# Antibody Fv variants against a bacterial DUF1858 domain-containing protein

Target, a bacterial DUF1858 domain-containing protein: MTREGLIKPEMMVGDVLKEYPAVRGKVKELFGAECLQCRSNRLETILYTSWHKGLDPAQVCRELNAVLKAK

Starting Fv, with VH and VL each numbered sequentially: VH: QVQLVQSGAEVKKPGSSVKVSCKASGGSFSNYIINWVRQAPGQGLEWMGGINPRLGIPIYAQKFQGRVTITADKSTSTAYMELSSLRSEDTAVYYCARHDTDDDYGHGAMDVWGQGTTVTVSS VL: QSVLTQPPSASGTPGQRVTISCSGSSSRIGLKDINWYQQLPGTAPKLLIYDNNKRPSGVPDRFSGSKSGTSASLAISGLQSEDEADYYCAAPGLGDSLIVFGGGIKLTVL

Predicted complex (target, then binder):
């Protein structure tokens, strides 16, 4: 269990990639490479994107924040 | 051919709960997110929450967090919305509406709507 | 604060072209794909335009959508009396809701 992390479900995918480039690999793994290249997908929140793809948004945020804690 | 059929009108007292059903017919239930949208008399549309039936996890609008429970039963192709601790301002028409999880058919675009369920909350 | 703002009403006469607007309150809303819904009196909303300018099957081409900056527009050419309705814009993934609606605009034909 991670503590409250810097990456929150209401953040946009594009903003997260810009602010936290270290998570780019995990975002590609969870959301697919096409998500990283499509401007409209980068403007969607982590919450919506996760939920829309059938991924638990809380788990997605935990995995992204775990990458930040690993440096 | 694709339809969302909702349960009938309800009259409720303050403090009680209401559970509205939304049965999908025609097409694949698991390919669509089911949204719940309400409309108070003379007012606009307000998103309450939704559920991805494949995931089984609902997402709620912050305003309704703690009072709304959204579920889905894939075996009957039916979604449910339950609103608790009813107040007079919860008097509205409640709609279910679906949107496709395939982005080629729009981003959050609700292409099929139920007929609406009128819920009246009065003492 | 409303994330999507629409004027409360608009009007036109049969045969005219009318434009219905929807304005975002921030620059990020201007980058979102906008959907439009028509609600005829006493009926459920109906999807009219999705992703700014695309029409679902069965929607006539006299309905068109566009977006520029933080403002989206629905245009109705060849206005008909049956077009008298409430029109809502909507966007995914903003504010306190996963789907945010504009306040709606009542279009009167005459």
């Amino acid at each position: 269990m991670t503590r409250e992390g810097l990456i929150k479900p209401e953040m946009m995918v594009g903003d997260v990639l810009k602010e936290y480039p270290a998570v780019r690999g995990k975002v590609k793994e969870l959301f697919g490479a096409e998500c990283l290249q499509c401007r409209s997908n980068r403007l969607e929140t982590i919450l919506y994107t996760s939920w829309h793809k059938g991924l638990d948004p809380a788990q997605v945020c935990r995995e992204l924040n775990a990458v930040l804690k690993a440096k | 051919q694709v339809q969302l059929v909702q349960s009938g009108a309800e009259v409720k007292k303050p403090g009680s709960s209401v559970k509205v059903s939304c049965k999908a017919s025609g097409g694949s239930f698991s390919n669509y997110i089911i949204n719940w949208v309400r409309q108070a008399p003379g007012q606009g549309l307000e998103w309450m929450g939704g559920i991805n039936p494949r995931l089984g996890i609902p997402i709620y609008a912050q305003k309704f967090q703690g009072r709304v429970t959204i579920t889905a039963d894939k075996s009957t192709s039916t979604a449910y919305m339950e609103l608790s601790s009813l107040r007079s301002e919860d008097t509205a028409v409640y709609y279910c509406a679906r949107h496709d999880t395939d982005d080629d058919y729009g981003h959050g675009a609700m292409d099929v709507w139920g007929q609406g369920t009128t819920v009246t909350v009065s003492s | 604060q409303s994330v999507l703002t629409q004027p409360p009403s608009a009007s036109g006469t049969p045969g005219q072209r009318v434009t219905i607007s929807c304005s975002g309150s921030s620059s990020r809303i201007g980058l979102k794909d906008i959907n439009w819904y028509q609600q005829l009196p006493g009926t459920a909303p109906k999807l009219l335009i999705y992703d700014n300018n695309k029409r679902p099957s069965g929607v006539p081409d006299r309905f068109s959508g566009s977006k520029s900056g933080t403002s989206a527009s629905l245009a109705i050419s060849g206005l008909q009396s049956e077009d008298e309705a409430d029109y809502y814009c909507a966007a995914p993934g903003l504010g306190d809701s996963l789907i945010v609606f504009g306040g709606g605009i009542k279009l009167t034909v005459l």

All structures and effects on binding were computed rather than measured, and are at best plausible estimates.

## CDR-L1 and CDR-H2

The first variant carried VL Asp33Asn, in CDR-L1, where the aspartate only grazed target Ser40. Predicted binding was essentially unchanged, and the starting design remained the running best. The asparagine was just as marginal, while the backbone of VH Asp100 gained a hydrogen bond to target His52. The charge apparently contributed little here.

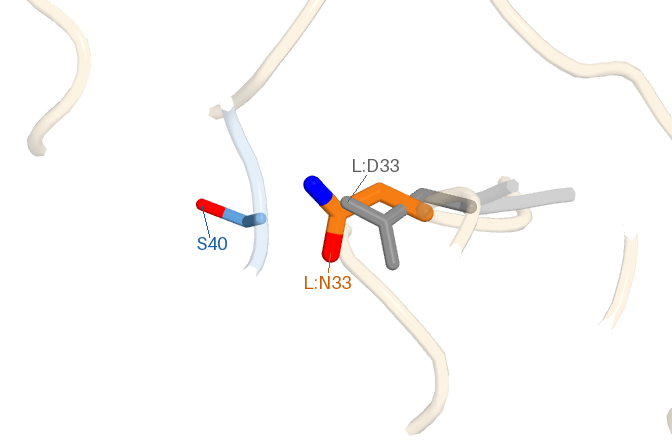
VL Asp33Asn beside target Ser40, with the old side chain in gray, the new one in orange and the target in blue. Here and below, any dashes link polar atoms that lie close in one sampled model; the text goes by what most predictions agree on, which may be fewer bonds.

VH Gly50Asp replaced a CDR-H2 glycine in faint contact with target Trp51. The mutation was predicted to impair binding and was dropped. The complex could not be modelled reliably, but a carboxylate would plausibly be crowded and poorly hydrated beside the indole ring.

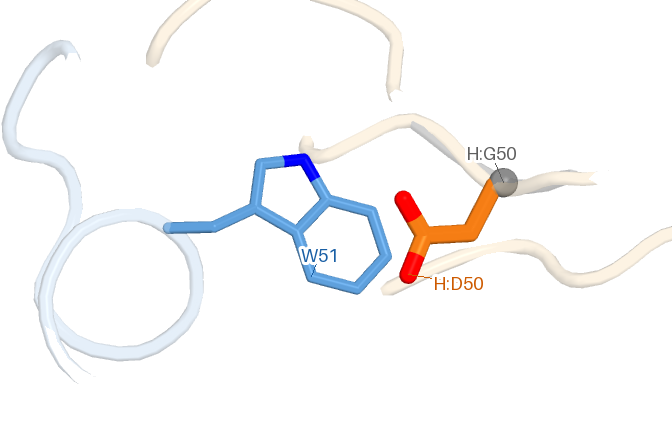
VH Gly50Asp near target Trp51, laid onto the earlier design's pose.

VH Asn52His altered a residue that rested against target Trp51 and hydrogen-bonded to its backbone. The predicted effect was neutral, so asparagine stayed. Histidine kept the packing without the hydrogen bond, which suggested that this bond was dispensable in the starting design.

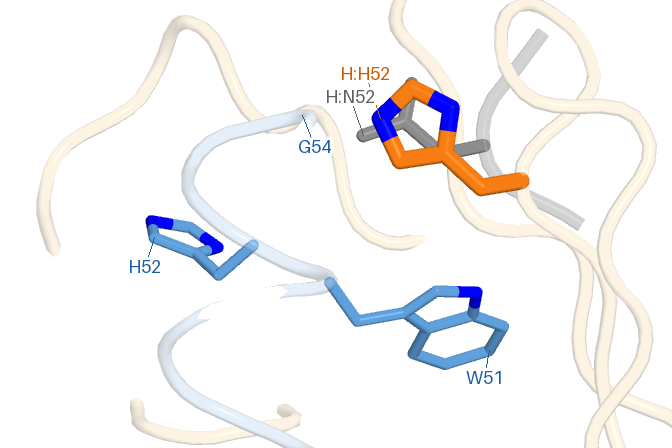
VH Asn52His with target Trp51, His52 and Gly54.

VH Asn52Ser shortened the same neighbor of target Trp51. By the score, this variant was about level with the running best, which it did not replace. Serine also preserved the packing and lost the hydrogen bond, so the position seemed to accept polar side chains of small to moderate size.

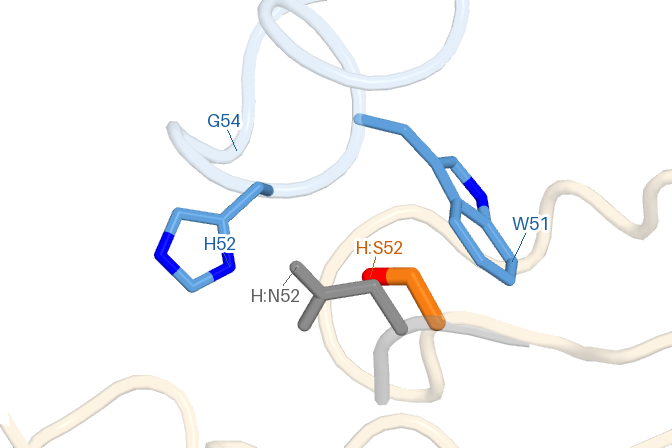
VH Asn52Ser with target Trp51, His52 and Gly54.

## The base of CDR-H3

VH His99Glu introduced an acid where histidine had made only glancing contact with target Tyr48, Trp51 and His52. It was expected to enhance affinity, and the variant became the running best. The glutamate hydrogen-bonded to target Tyr48 and His52. Further along the loop, the VH Asp100 backbone bonded to target His52, VH Asp103 formed a salt bridge with target Lys53, and VH His107 hydrogen-bonded to target Glu44. A flexible carboxylate probably reached the polar groups of the target's rings more readily than histidine had.

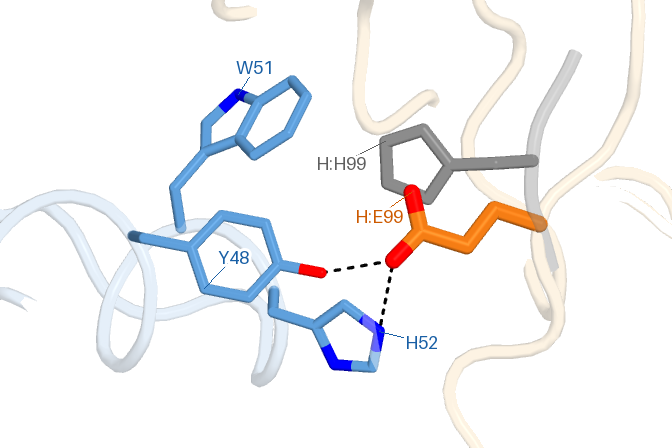
VH His99Glu with target Tyr48, Trp51 and His52.

VH Glu99Tyr exchanged that glutamate, the partner of target Tyr48 and His52, for an aromatic residue. The variant was inferior by the score, and glutamate was retained. No dependable binding geometry emerged. Taken with the histidine result, this suggested that the site suited a slender hydrogen-bond acceptor better than a ring.

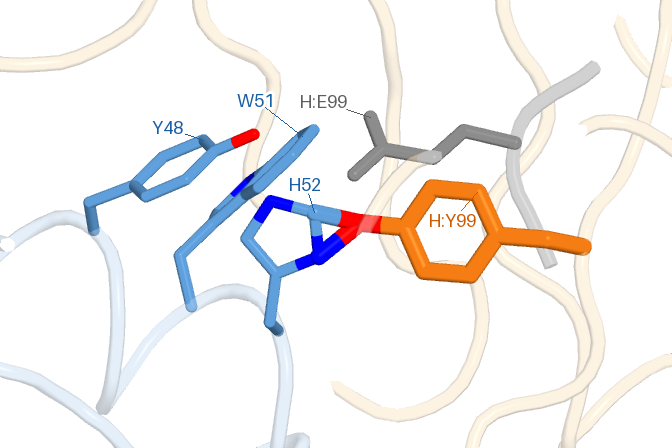
VH Glu99Tyr with target Tyr48, Trp51 and His52.

## CDR-H2 and CDR-H1

VH Leu55Gly removed a CDR-H2 side chain that lay against target Trp51, Gly54 and Leu55. The predicted effect was positive, and the mutation joined VH Glu99 in the running best. Glycine merely brushed target Gly54, but VH Ile57 now packed against target Trp51, and VH Asn52 traded its packing on that tryptophan for a hydrogen bond to the backbone of target His52. Less bulk, or greater backbone freedom, may have let the neighboring residues settle against the target.

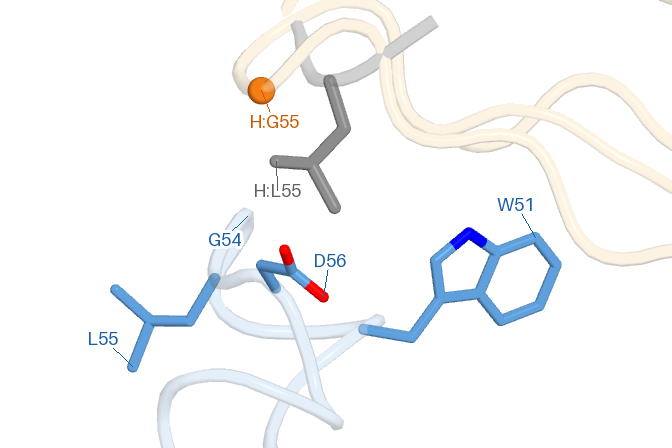
VH Leu55Gly with target Trp51, Gly54, Leu55 and Asp56.

VH Arg54Pro changed the adjacent residue, which scarcely reached target Lys53. It was expected to reduce affinity greatly and was not kept. Proline made no consistent contact with the target, although VL Arg28 gained a salt bridge to target Asp15. The contacts did not explain the loss; proline's restricted backbone may have distorted the loop.

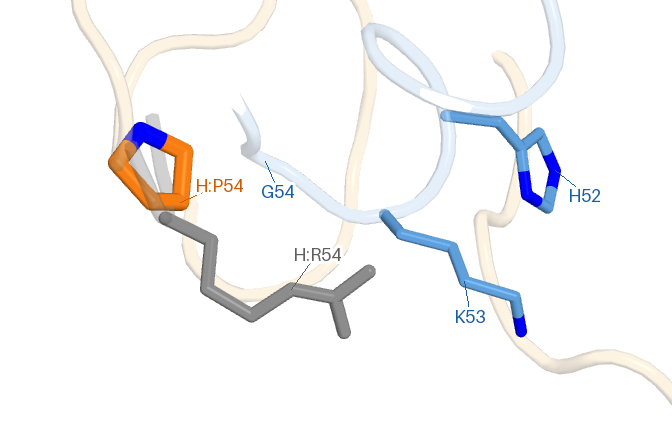
VH Arg54Pro with target His52, Lys53 and Gly54.

In CDR-H1, VH Ile33Met replaced an isoleucine seated against target Trp51 and His52. This variant was far inferior by the score, so isoleucine stayed. Methionine touched the same two residues. VH Ile57 lost its packing on target Trp51, whereas VH Glu99 gained packing on target Tyr48 and VL Arg28 paired with target Asp15. The longer, unbranched chain possibly fitted the two rings less snugly and disturbed the packing nearby.

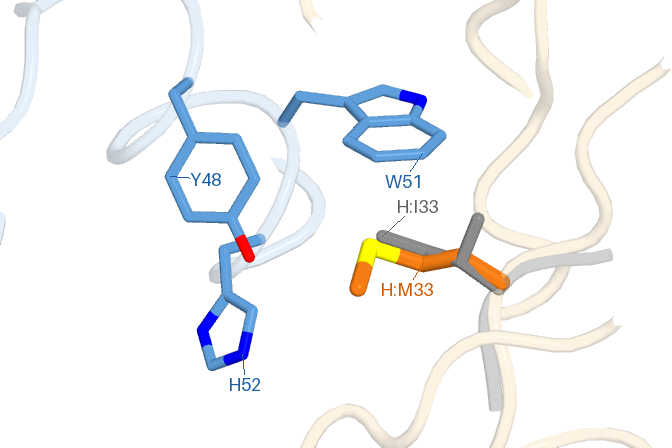
VH Ile33Met with target Tyr48, Trp51 and His52.

VH Asn52Phe substituted an asparagine that by now hydrogen-bonded to the backbones of target Trp51 and His52. The predicted effect was strongly negative, and the running best stood. The Fv could not be placed with confidence. Phenylalanine cannot form those side-chain bonds and may have been too bulky, although the tolerated histidine and serine had been tested in an earlier background.

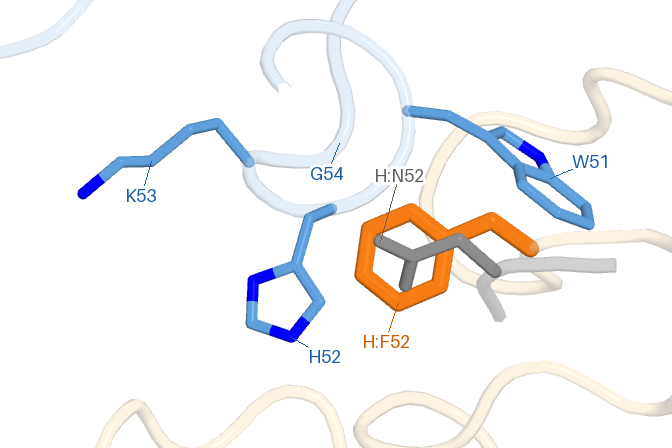
VH Asn52Phe with target Trp51, His52, Lys53 and Gly54.

VH Gly50Ile placed a branched hydrophobic side chain at the glycine bordering target Trp51. It was predicted to impair binding severely and was discarded. The binding mode was again uncertain. Since both aspartate and isoleucine had fared poorly, lack of room seemed a likelier cause than charge alone.

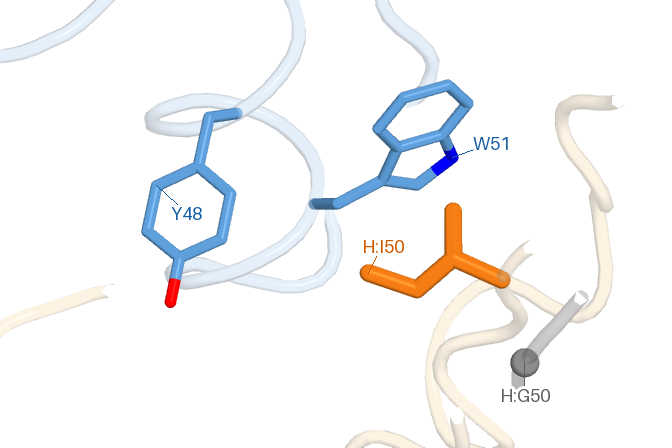
VH Gly50Ile near target Trp51.

## CDR-L3

VL Pro92Val replaced a proline that lay at the edge of contact with target Glu44. The mutation was predicted to improve binding substantially and was carried forward with the two VH mutations. Valine packed against target Glu44 and Tyr48. In addition, VL Leu94 met target Met12 and VL Arg28 formed the salt bridge to target Asp15, while VH Ile59 lost its packing on target Leu47. Valine probably filled space that proline had left open, and may have freed the loop to approach the target. The salt bridge alone was an unlikely explanation, having also appeared in two much poorer variants.

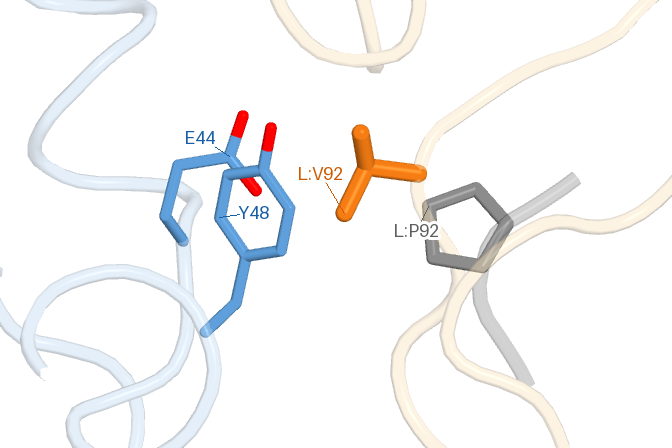
VL Pro92Val with target Glu44 and Tyr48.

## The VH loops around target Tyr48, Trp51 and His52

VH Gly50Asp was tested again in the new running best, where the glycine still lightly touched target Trp51. A large reduction in affinity was expected, and glycine was kept. Once more there was no trustworthy model of the complex, consistent with a space that remained too tight for a side chain of this size.

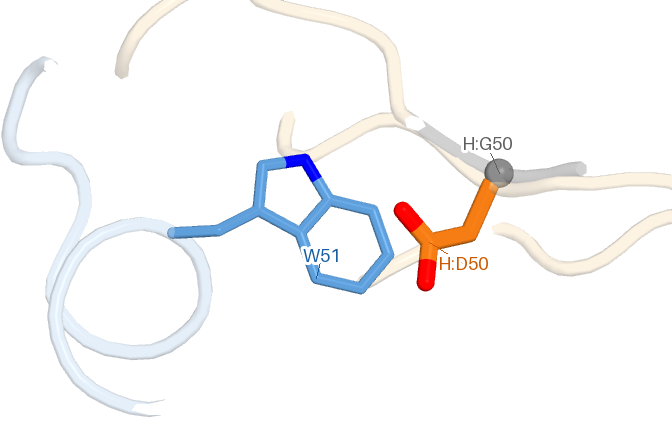
VH Gly50Asp near target Trp51, superimposed on the earlier design's pose.

VH Asp100Asn neutralized a CDR-H3 residue whose backbone hydrogen-bonded to target His52. Expected affinity hardly changed, and the mutation was not adopted. Asparagine retained only slight contact with that histidine, so neither the charge nor the bond appeared essential.

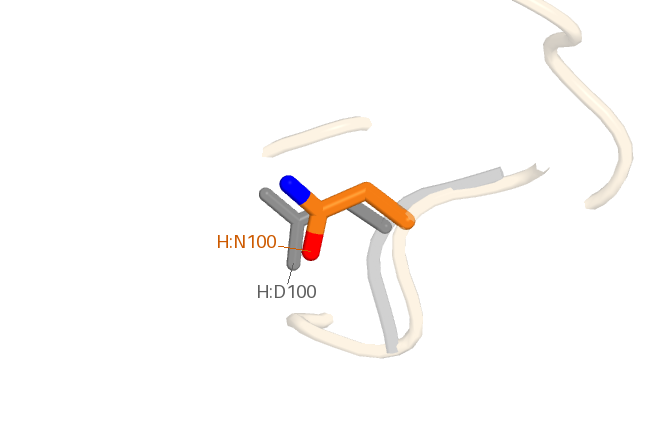
Close-up of VH Asp100Asn.

VH Arg54Lys exchanged one basic residue for another at the fringe of target Lys53. The predicted effect was negligible, leaving arginine in place. Lysine skimmed target Lys53 and Gly54. This tolerance fitted the idea that proline had acted through the backbone, though a role for positive charge was not excluded.

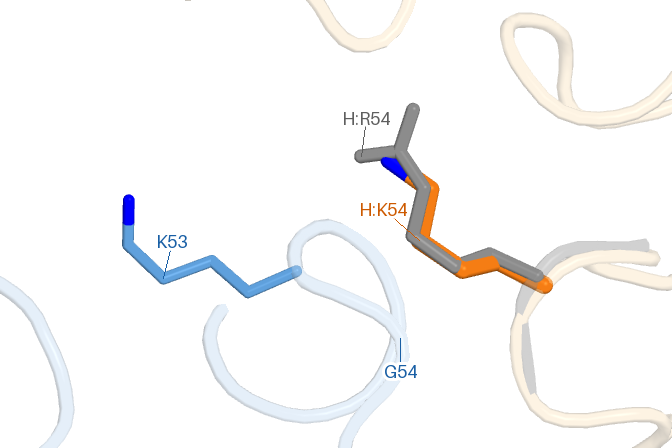
VH Arg54Lys with target Lys53 and Gly54.

VH Gly108Phe added a large ring to a CDR-H3 glycine whose backbone hydrogen-bonded to target Tyr48. By the score, the variant was markedly inferior, and it was set aside. Phenylalanine lost the bond and hardly touched the tyrosine. VH His107 lost both its hydrogen bond to target Glu44 and its packing on target Tyr48, and VL Arg28 lost its salt bridge, although VH Ile59 regained target Leu47. The ring probably forced this stretch of CDR-H3 out of its close fit.

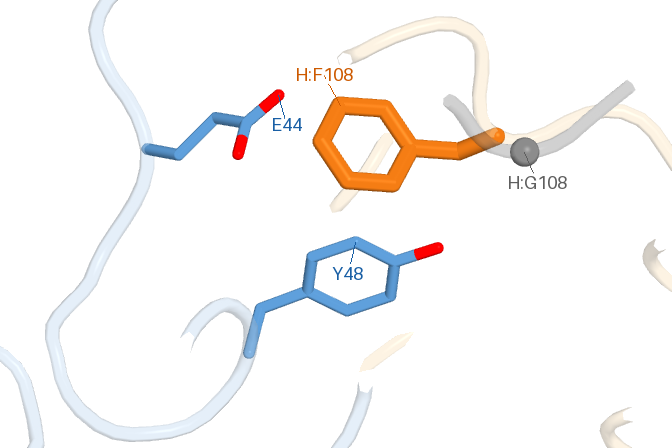
VH Gly108Phe with target Glu44 and Tyr48.

VH Ile33Leu moved the branch point of the side chain packed against target Trp51 and His52. Binding was predicted to stay about the same, and the running best was unchanged. Leucine kept both contacts. VH Ile59 gained packing on target Leu47 and VH His107 on target His52, and VL Asp33 formed a salt bridge with target Arg39, while VL Lys32 no longer packed against target Leu43. Set beside methionine, the result suggested a preference for a branched aliphatic residue.

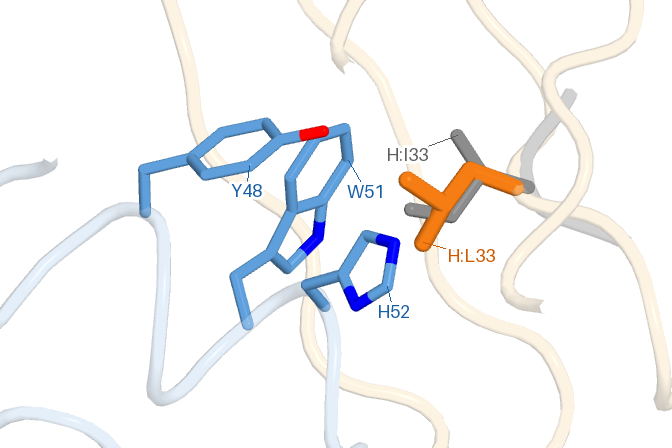
VH Ile33Leu with target Tyr48, Trp51 and His52.

## The whole interface

The best design overall combined VH Leu55Gly/His99Glu with VL Pro92Val. It was far superior to the starting design by the score, and its interface was predicted with confidence.

Final Fv: VH: QVQLVQSGAEVKKPGSSVKVSCKASGGSFSNYIINWVRQAPGQGLEWMGGINPRGGIPIYAQKFQGRVTITADKSTSTAYMELSSLRSEDTAVYYCAREDTDDDYGHGAMDVWGQGTTVTVSS VL: QSVLTQPPSASGTPGQRVTISCSGSSSRIGLKDINWYQQLPGTAPKLLIYDNNKRPSGVPDRFSGSKSGTSASLAISGLQSEDEADYYCAAVGLGDSLIVFGGGIKLTVL

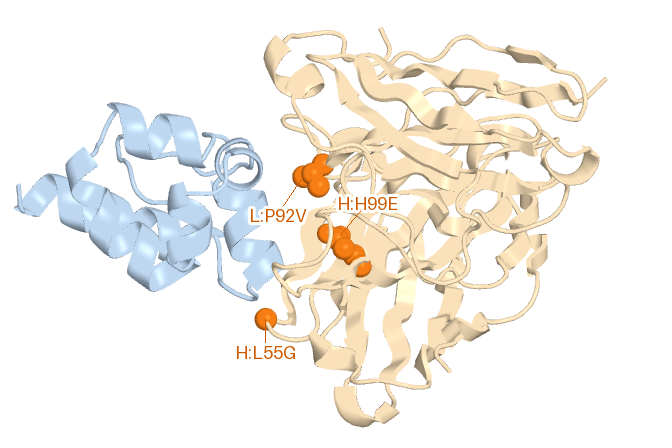
The final complex, with the target in pale blue, the Fv in pale orange and the side chains that differ from the start as orange spheres.

The predictions favored a binder that surrounded target Tyr48, Trp51 and His52 with branched aliphatic side chains and well-placed hydrogen bonds. VH Ile33, Ile57 and Ile59 and VL Leu98 covered the tryptophan, with leucine an acceptable alternative at VH 33. Target Tyr48 was best served by a glutamate at VH 99, a valine at VL 92 and the backbone of VH Gly108. A modestly sized polar residue suited VH 52, and glycine was preferred to leucine at VH 55. Around this core, VH His107 and VL Lys32 engaged target Glu44, VL Arg28 paired with target Asp15, and VL Leu94 lay against target Met12, although no variant tested these four Fv positions.

The predictions disfavored added bulk at VH Gly50 and Gly108, phenylalanine at VH 52, tyrosine at VH 99, methionine at VH 33 and proline at VH 54. Room and backbone freedom for the loops appeared to matter as much as new side-chain contacts.